# Designing a nanobody against a molybdopterin synthase sulfur carrier subunit

How can a binder cover exposed hydrophobic side chains while accommodating the acidic groups and backbone atoms around them? This is the problem posed by a site on the molybdopterin synthase sulfur carrier subunit of Orbilia oligospora. Nonpolar surfaces benefit from leaving water, whereas polar groups need new partners when buried.

Target sequence: MASTFTVLYFASAHTYTGKSEDAVPGPMTVSKLFPYLEEKYPGFRKKVLGSCALSVNLDYVDLAEDSEREIQNGDEVGIIPPVSSG

Starting nanobody: QVQLVESGGGSVQAGGSLRLSCAASGYTSSIGLMAWFRQAPGKGDERVAVIVVYDDSANYADSVKGRFTISQDNAKNTVYLQMNSLKPEDTALYYCASASRISYPHSVKNWGQGTQVTVSS

This is the structural model for those sequences.
Amino acid sequence: MASTFTVLYFASAHTYTGKSEDAVPGPMTVSKLFPYLEEKYPGFRKKVLGSCALSVNLDYVDLAEDSEREIQNGDEVGIIPPVSSG
Amino acid sequence: QVQLVESGGGSVQAGGSLRLSCAASGYTSSIGLMAWFRQAPGKGDERVAVIVVYDDSANYADSVKGRFTISQDNAKNTVYLQMNSLKPEDTALYYCASASRISYPHSVKNWGQGTQVTVSS
Repeated sequence: MASTFTVLYFASAHTYTGKSEDAVPGPMTVSKLFPYLEEKYPGFRKKVLGSCALSVNLDYVDLAEDSEREIQNGDEVGIIPPVSSG
Repeated sequence: QVQLVESGGGSVQAGGSLRLSCAASGYTSSIGLMAWFRQAPGKGDERVAVIVVYDDSANYADSVKGRFTISQDNAKNTVYLQMNSLKPEDTALYYCASASRISYPHSVKNWGQGTQVTVSS
């Protein structure tokens, strides 16, 4: 049984962390993920995460409206920096 | 309402290469992510590679890193998977997926039917 979910880092998120992915102990709500990542990578929220989109199993997540959605062990979460024109 | 059609599968000996294509049609302007998945006999689905349509940034499963490359041609609404140094363990049904940029619960994901890749030793 999985005890973690996977976080996939794209573009500047990959650059900031130096990693393609992390295994994160779950389950965890969307609202708890960014604080967790900030503790692991100081400065991450201000430099990268504050502008990123989030996906869970290829579903884009609205951070304001879906903050209580629970990420399950075995899920895959994408940290996706925004489109610059948007 | 995106239709995805894979092609390029086939049989190849270990060490060989194949290039898969996934052509998207329909309402493609809202696609934000494209991905390749595979399902091997007796195993669950595995994410192989994901590409962000806007900036070409990609993420790969560790099992294929350095051997497979995802790419896209936005003018053709097509995503590719270049598979090099193929191993028998890469034998699987390969299928593509698309995800809209629209957030859940209004998000739309689409799945192709897949193309078989068989790698013999």

All structures here are generated by a model, and all effects on binding are predicted from them rather than measured. Numbering runs sequentially along each chain and follows no antibody scheme. Every mutation is in the nanobody, whose binding loops are CDR1, CDR2 and CDR3. Each mutant is made from, and compared with, the best design so far, called the template.

1. Ala99Val and Lys109Tyr change two CDR3 residues that rest on target Leu58. The lysine also forms a salt bridge with target Asp59 and a hydrogen bond to the backbone of target Asn57. Computed binding goes down sharply, and no reliable pose emerges. Added bulk may crowd this target loop, but neither mutation can be blamed alone.

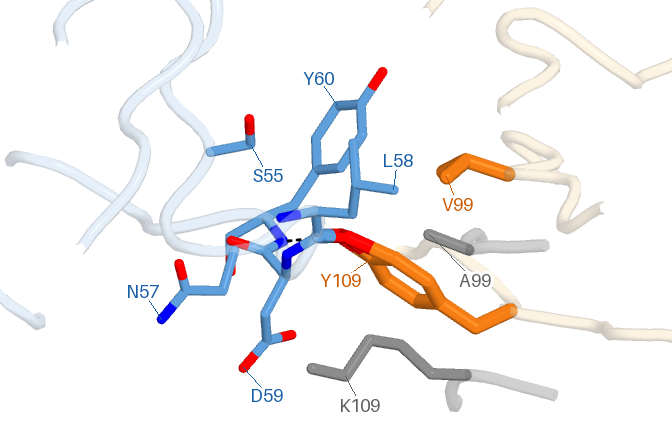
Ala99Val and Lys109Tyr beside target Asn57, Leu58 and Asp59, with old side chains gray, new ones orange and target residues blue. The close-ups each come from a single predicted structure, whose polar contacts are dashed; a bond that most other predictions lack is treated as absent in the text.

2. Gly32Asp adds an acid in CDR1, where the glycine grazes target Tyr60. The mutant is predicted to bind more weakly. The aspartate packs against that tyrosine, but binder Ala99 leaves target Leu58 and binder Lys109 loses its salt bridge. A side chain here may disturb the seating of CDR3.

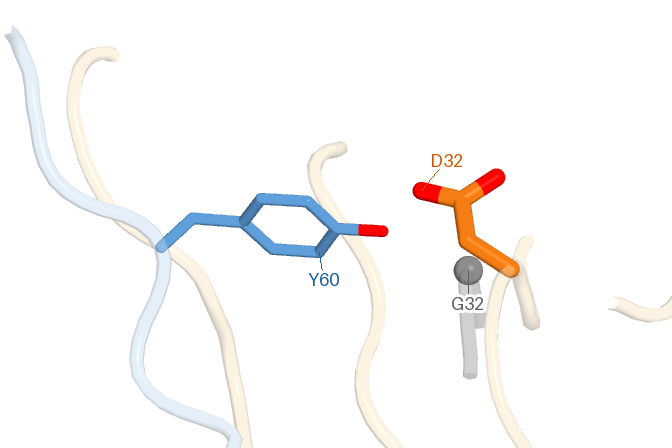
Gly32Asp beside target Tyr60.

3. Leu33Thr alters a CDR1 residue lying against target Leu58, Tyr60 and Ile80. Computed binding goes down steeply, and the nanobody cannot be placed with confidence. Threonine is probably too short and polar to cover this hydrophobic cluster.

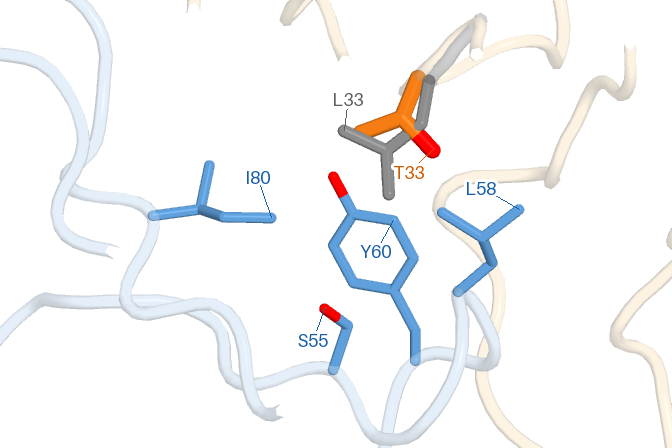
Leu33Thr with target Leu58, Tyr60 and Ile80.

4. Ile102Gly removes a CDR3 side chain that only brushes target Tyr60. Computed binding goes up, and this mutant becomes the template. The glycine makes no lasting contact, but binder Ala99 now packs against target Tyr60 and binder Ser107 hydrogen-bonds to its backbone. Binder Tyr104 gives up a backbone hydrogen bond, and binder Lys109 its salt bridge. Glycine may let the loop settle into a better overall fit.

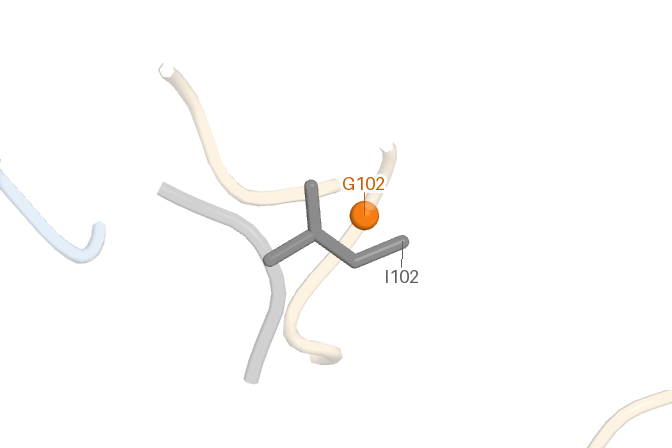
Ile102Gly, with no target residue near enough to draw.

5. Tyr54Trp enlarges a CDR2 ring that touches target Pro82 and Val83 and hydrogen-bonds to the backbone of target Pro81. The prediction is for weaker binding. Tryptophan keeps the hydrogen bond but packs against target Ile80 instead, suggesting that the larger ring fits poorly beside target Val83.

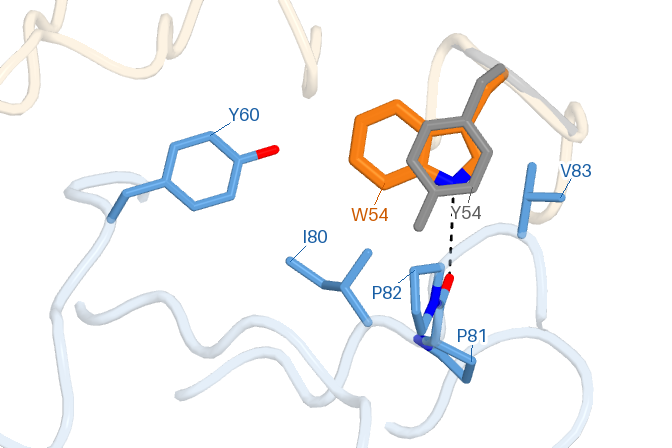
Tyr54Trp with target Ile80, Pro81, Pro82 and Val83.

6. Gly32Leu, Asp55Met, Ser107Lys and Lys109Glu come together. The glycine and aspartate scarcely meet the target, while the serine hydrogen-bonds to target Asp59 and Tyr60, and the lysine contacts target Asn57 and Leu58. Computed binding goes far down. The leucine and methionine add packing, but both CDR3 positions lose their hydrogen bonds. That loss, with a new acid near target Asp59, plausibly outweighs the gains.

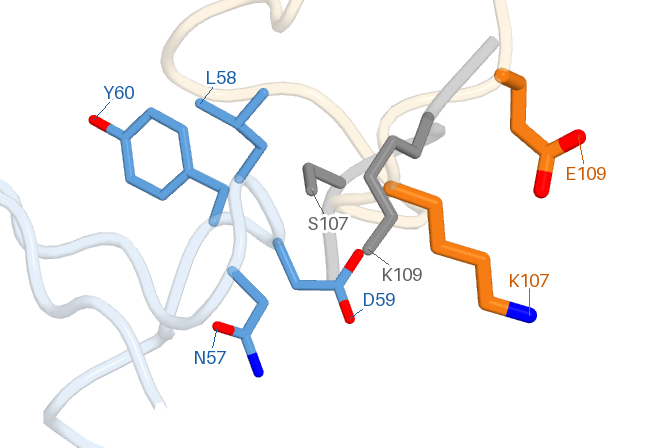
Ser107Lys and Lys109Glu with target Asn57, Leu58, Asp59 and Tyr60.

7. Leu33Phe changes the leucine on target Leu58, Tyr60 and Ile80, and Ala58Thr changes an alanine skimming target Phe10. The pair is predicted to bind much more weakly. Phenylalanine reaches the same cluster, but the pose shifts and binder Tyr54 loses its hold on target Pro81 through Val83. The ring may be too bulky, although the threonine could contribute.

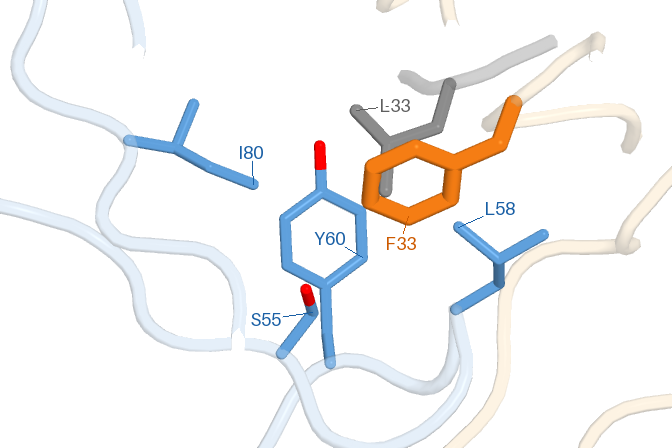
Leu33Phe with target Leu58, Tyr60 and Ile80.

8. Tyr54Ala, Arg101Leu, Tyr104Gly and His106Arg replace residues touching, respectively, target Pro81 through Val83, Tyr60, Glu65 and, faintly, Asp66. Computed binding goes down. The alanine retains only target Val83, the leucine still meets target Tyr60, and the glycine has no steady partner. Removing two aromatic rings may cost packing, but the individual effects cannot be separated.

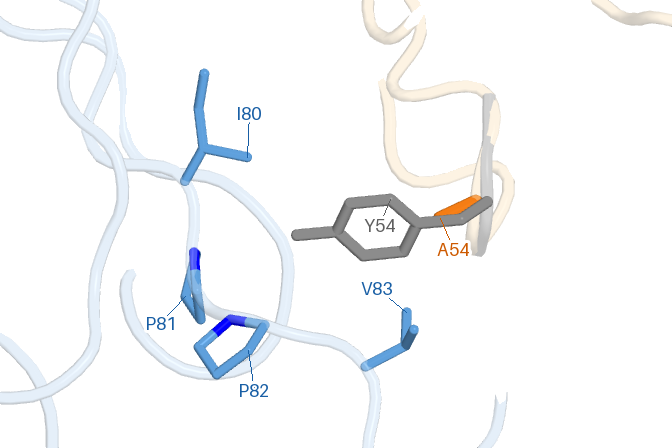
Tyr54Ala with target Pro81, Pro82 and Val83.

9. Gly32Glu, Ser57Phe, Ser100Trp and Ser107Val are combined. In the template, binder Gly32 and Ser100 graze target Tyr60, binder Ser57 rests on target Ala11, and binder Ser107 hydrogen-bonds to target Asp59 and Tyr60. This mutant is predicted to bind more weakly. The glutamate gains a hydrogen bond to target Tyr60 and the phenylalanine reaches target His14, but valine has no hydroxyl to maintain the serine's bonds, which may explain part of the decline.

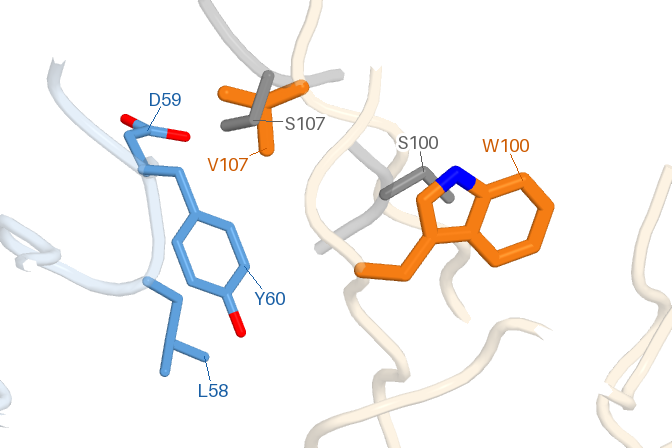
Ser107Val and Ser100Trp with target Leu58, Asp59 and Tyr60.

10. Tyr54Met puts a flexible side chain in place of the ring on target Pro81, Pro82 and Val83. Computed binding is essentially unchanged, and the template stays. Methionine keeps only the contact with target Val83, so the ring and its hydrogen bond appear dispensable.

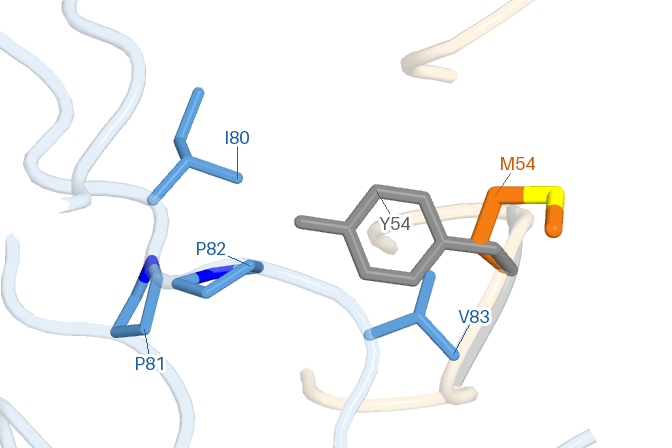
Tyr54Met with target Pro81, Pro82 and Val83.

11. Tyr54Trp is joined by Arg101Lys, Tyr104Ile and His106Phe. The original residues meet target Pro81 through Val83, Tyr60, Glu65 and, marginally, Asp66. Computed binding goes down greatly, with no dependable pose to inspect. Tryptophan alone carries a smaller penalty, so the CDR3 mutations probably add to it.

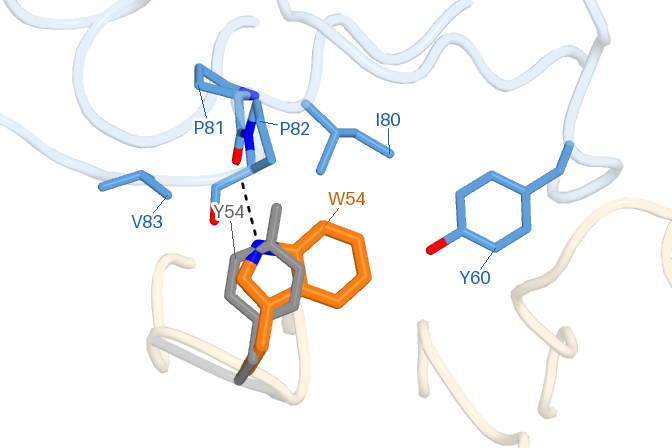
Tyr54Trp with target Tyr60 and Ile80 through Val83.

12. Gly32Pro, Tyr54Arg, Asn59Thr and Ser107Ile span all three loops. The asparagine packs against target Leu8 and Phe10 and hydrogen-bonds to the backbone of target Tyr9 and Ser20; the others lie by target Asp59, Tyr60 and Pro81 through Val83. Much weaker binding is predicted, and the pose is uncertain. Changing several hydrogen-bonding side chains at once may remove too many anchors.

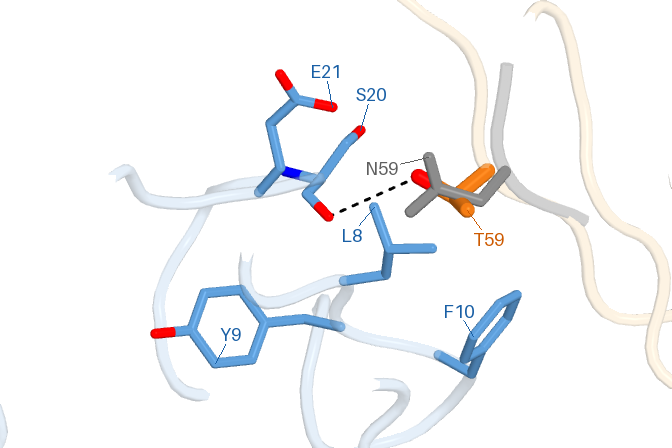
Asn59Thr with target Leu8, Tyr9, Phe10 and Ser20.

13. Ala58Gly removes a CDR2 methyl group from a residue that hardly reaches target Phe10. Computed binding goes down. That faint contact persists, but binder Arg47 leaves target Leu8 and binder Tyr54 leaves target Pro81 and Pro82. The alanine may help CDR2 hold its shape.

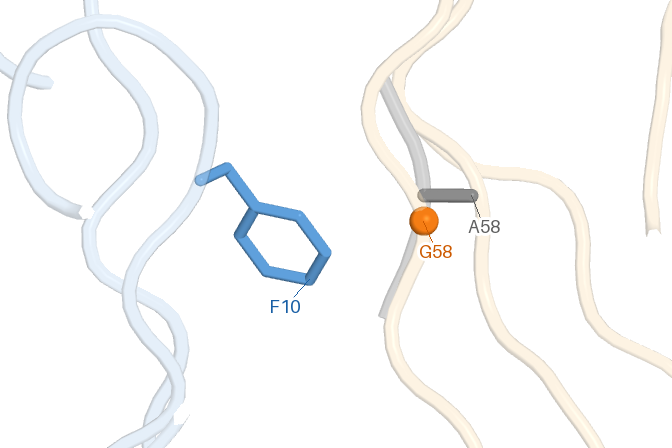
Ala58Gly beside target Phe10.

14. Tyr54Pro and Asp55Ile replace the tyrosine on target Pro81 through Val83 and an aspartate brushing target Ala11. The mutant is predicted to bind more tightly and becomes the template. Both new residues pack against target Val83. Binder Ser57 gains packing on target Phe10 and a hydrogen bond to the backbone of target Ala11, while binder Asn59 trades its bond to target Tyr9 for one to target Glu21. The nonpolar pair probably suits the valine and may reshape CDR2, though neither mutation can be credited alone.

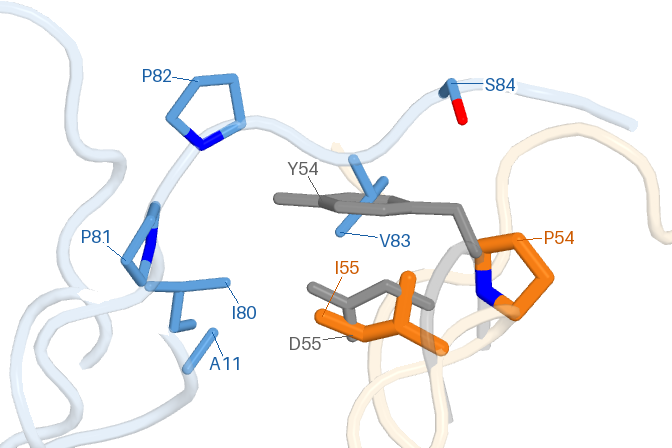
Tyr54Pro and Asp55Ile with target Ala11, Pro81, Pro82 and Val83.

15. Lys109Ile replaces a lysine that lies along target Leu58 and Asp59 and hydrogen-bonds to the backbone of target Asn57. Computed binding holds about level, so the template keeps lysine. Isoleucine preserves the packing without the hydrogen bond, suggesting that a positive charge is optional here.

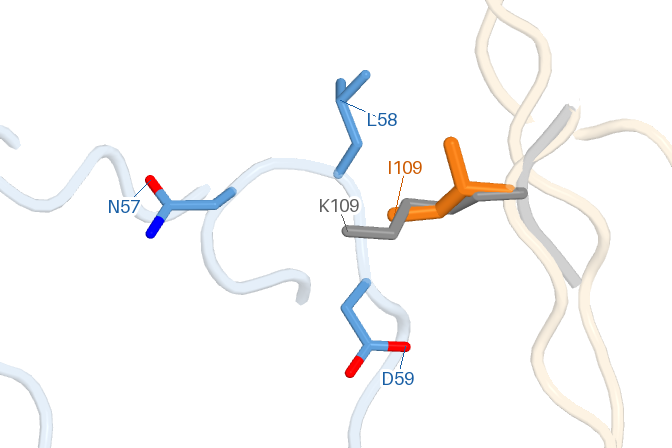
Lys109Ile with target Asn57, Leu58 and Asp59.

16. Leu33Phe, Ile55Asp, Ala99Ser and Ser103Asn are made together. The leucine and alanine share target Leu58 and Tyr60, the leucine also covers target Ile80, the isoleucine meets target Val83, and the serine skims target Asp62 and Glu65. Computed binding goes down. The new serine hydrogen-bonds to the backbone of target Leu58, but the pose moves, parting binder Phe37 from target Leu58 and binder Val52 from target Ile80. Both mutants carrying Leu33Phe shift, which hints at crowding without proving it.

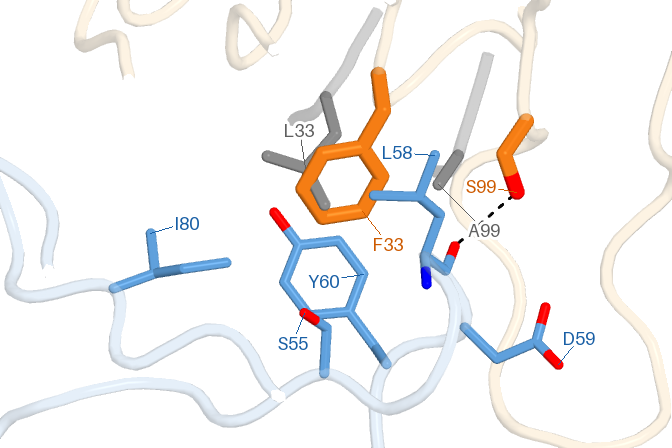
Leu33Phe and Ala99Ser with target Leu58, Tyr60 and Ile80.

17. Ser100Gly, Ser103Tyr, Pro105Gly and His106Lys remodel CDR3. The first serine grazes target Tyr60, the second target Asp62 and Glu65, and the other residues lack stable contacts. Computed binding goes up, and all four mutations enter the template. None of the new residues grips the target, but binder Arg101 gains a hydrogen bond to the backbone of target Val61 as binder Lys109 loses its bond to target Asn57. Direct contacts explain little; a freer loop, or added positive charge near an acidic surface, may help.

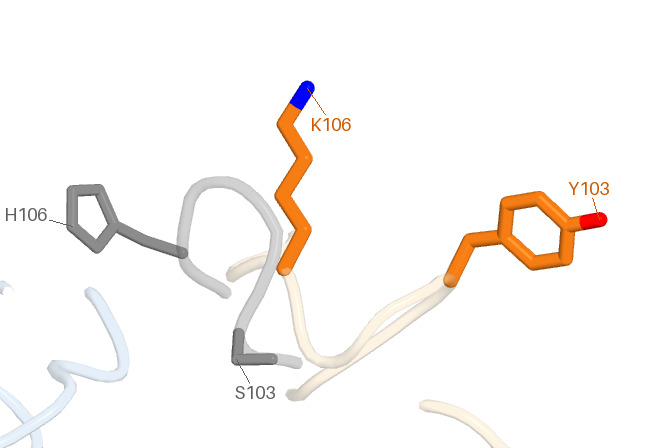
Ser103Tyr and His106Lys, with the old binder laid onto the new pose and no target residue near enough to draw.

18. Leu33His, Val52Met, Ile55Phe and Asn59Leu replace residues that together cover target Leu8, Phe10, Tyr60, Ile80 and Val83, with the asparagine also bonding to target Glu21. The mutant is predicted to bind far more weakly, and no trustworthy pose results. A polar ring in the hydrophobic cluster, extra bulk and a lost hydrogen bond are all possible causes.

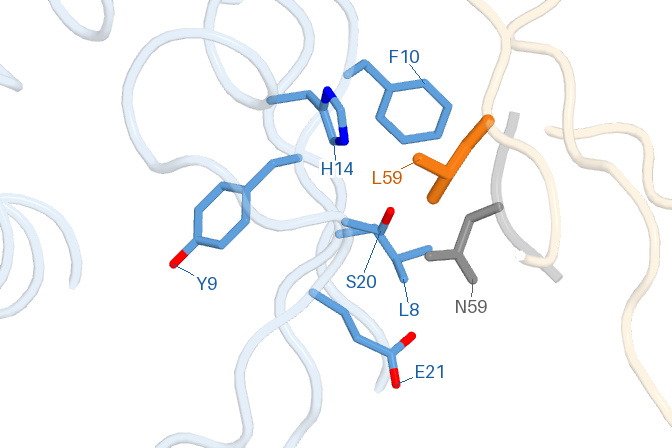
Asn59Leu with target Leu8, Phe10 and Glu21.

The best design overall is mutant 17, which carries Tyr54Pro, Asp55Ile, Ser100Gly, Ile102Gly, Ser103Tyr, Pro105Gly and His106Lys. Its interface is modelled with confidence, and it is predicted to bind far more tightly than the starting nanobody.

Final sequence: QVQLVESGGGSVQAGGSLRLSCAASGYTSSIGLMAWFRQAPGKGDERVAVIVVPIDSANYADSVKGRFTISQDNAKNTVYLQMNSLKPEDTALYYCASAGRGYYGKSVKNWGQGTQVTVSS

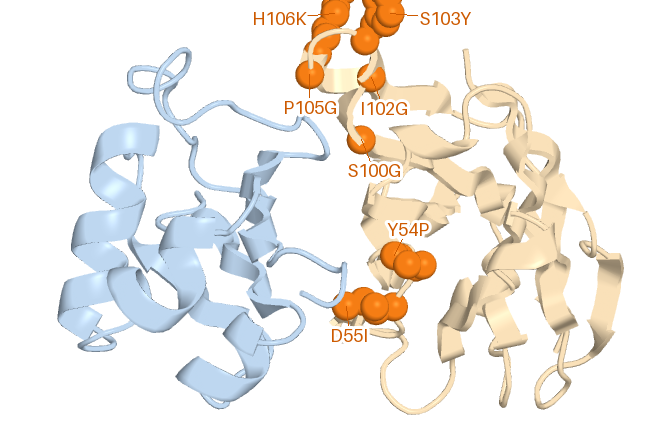
The whole final complex, with the target pale blue, the binder pale orange and side chains that differ from the start as orange spheres.

The predictions favor a binder that covers this target's hydrophobic surface with mostly modest side chains. Binder Leu33 sits on target Tyr60 and Ile80, binder Phe37 and Ala99 on target Leu58, and binder Val50 and Val52 on target Phe10. A nonpolar pair, binder Pro54 and Ile55, meets target Val83.

Around this core, they favor small hydrogen-bonding residues at binder Ser57, Asn59 and Ser107, paired with target Ala11, Glu21 and Tyr60, and a glycine-rich CDR3 whose Arg101 reaches the backbone of target Val61. Binder position 109 accepts lysine or isoleucine, both of which pack against target Leu58 and Asp59.

In the binder, the predictions argue against threonine at 33, aspartate at 32, tryptophan at 54 and glycine at 58. Less certainly, because the evidence comes from combined mutations, they also discourage rings at 33 and replacing Asn59 or Ser107.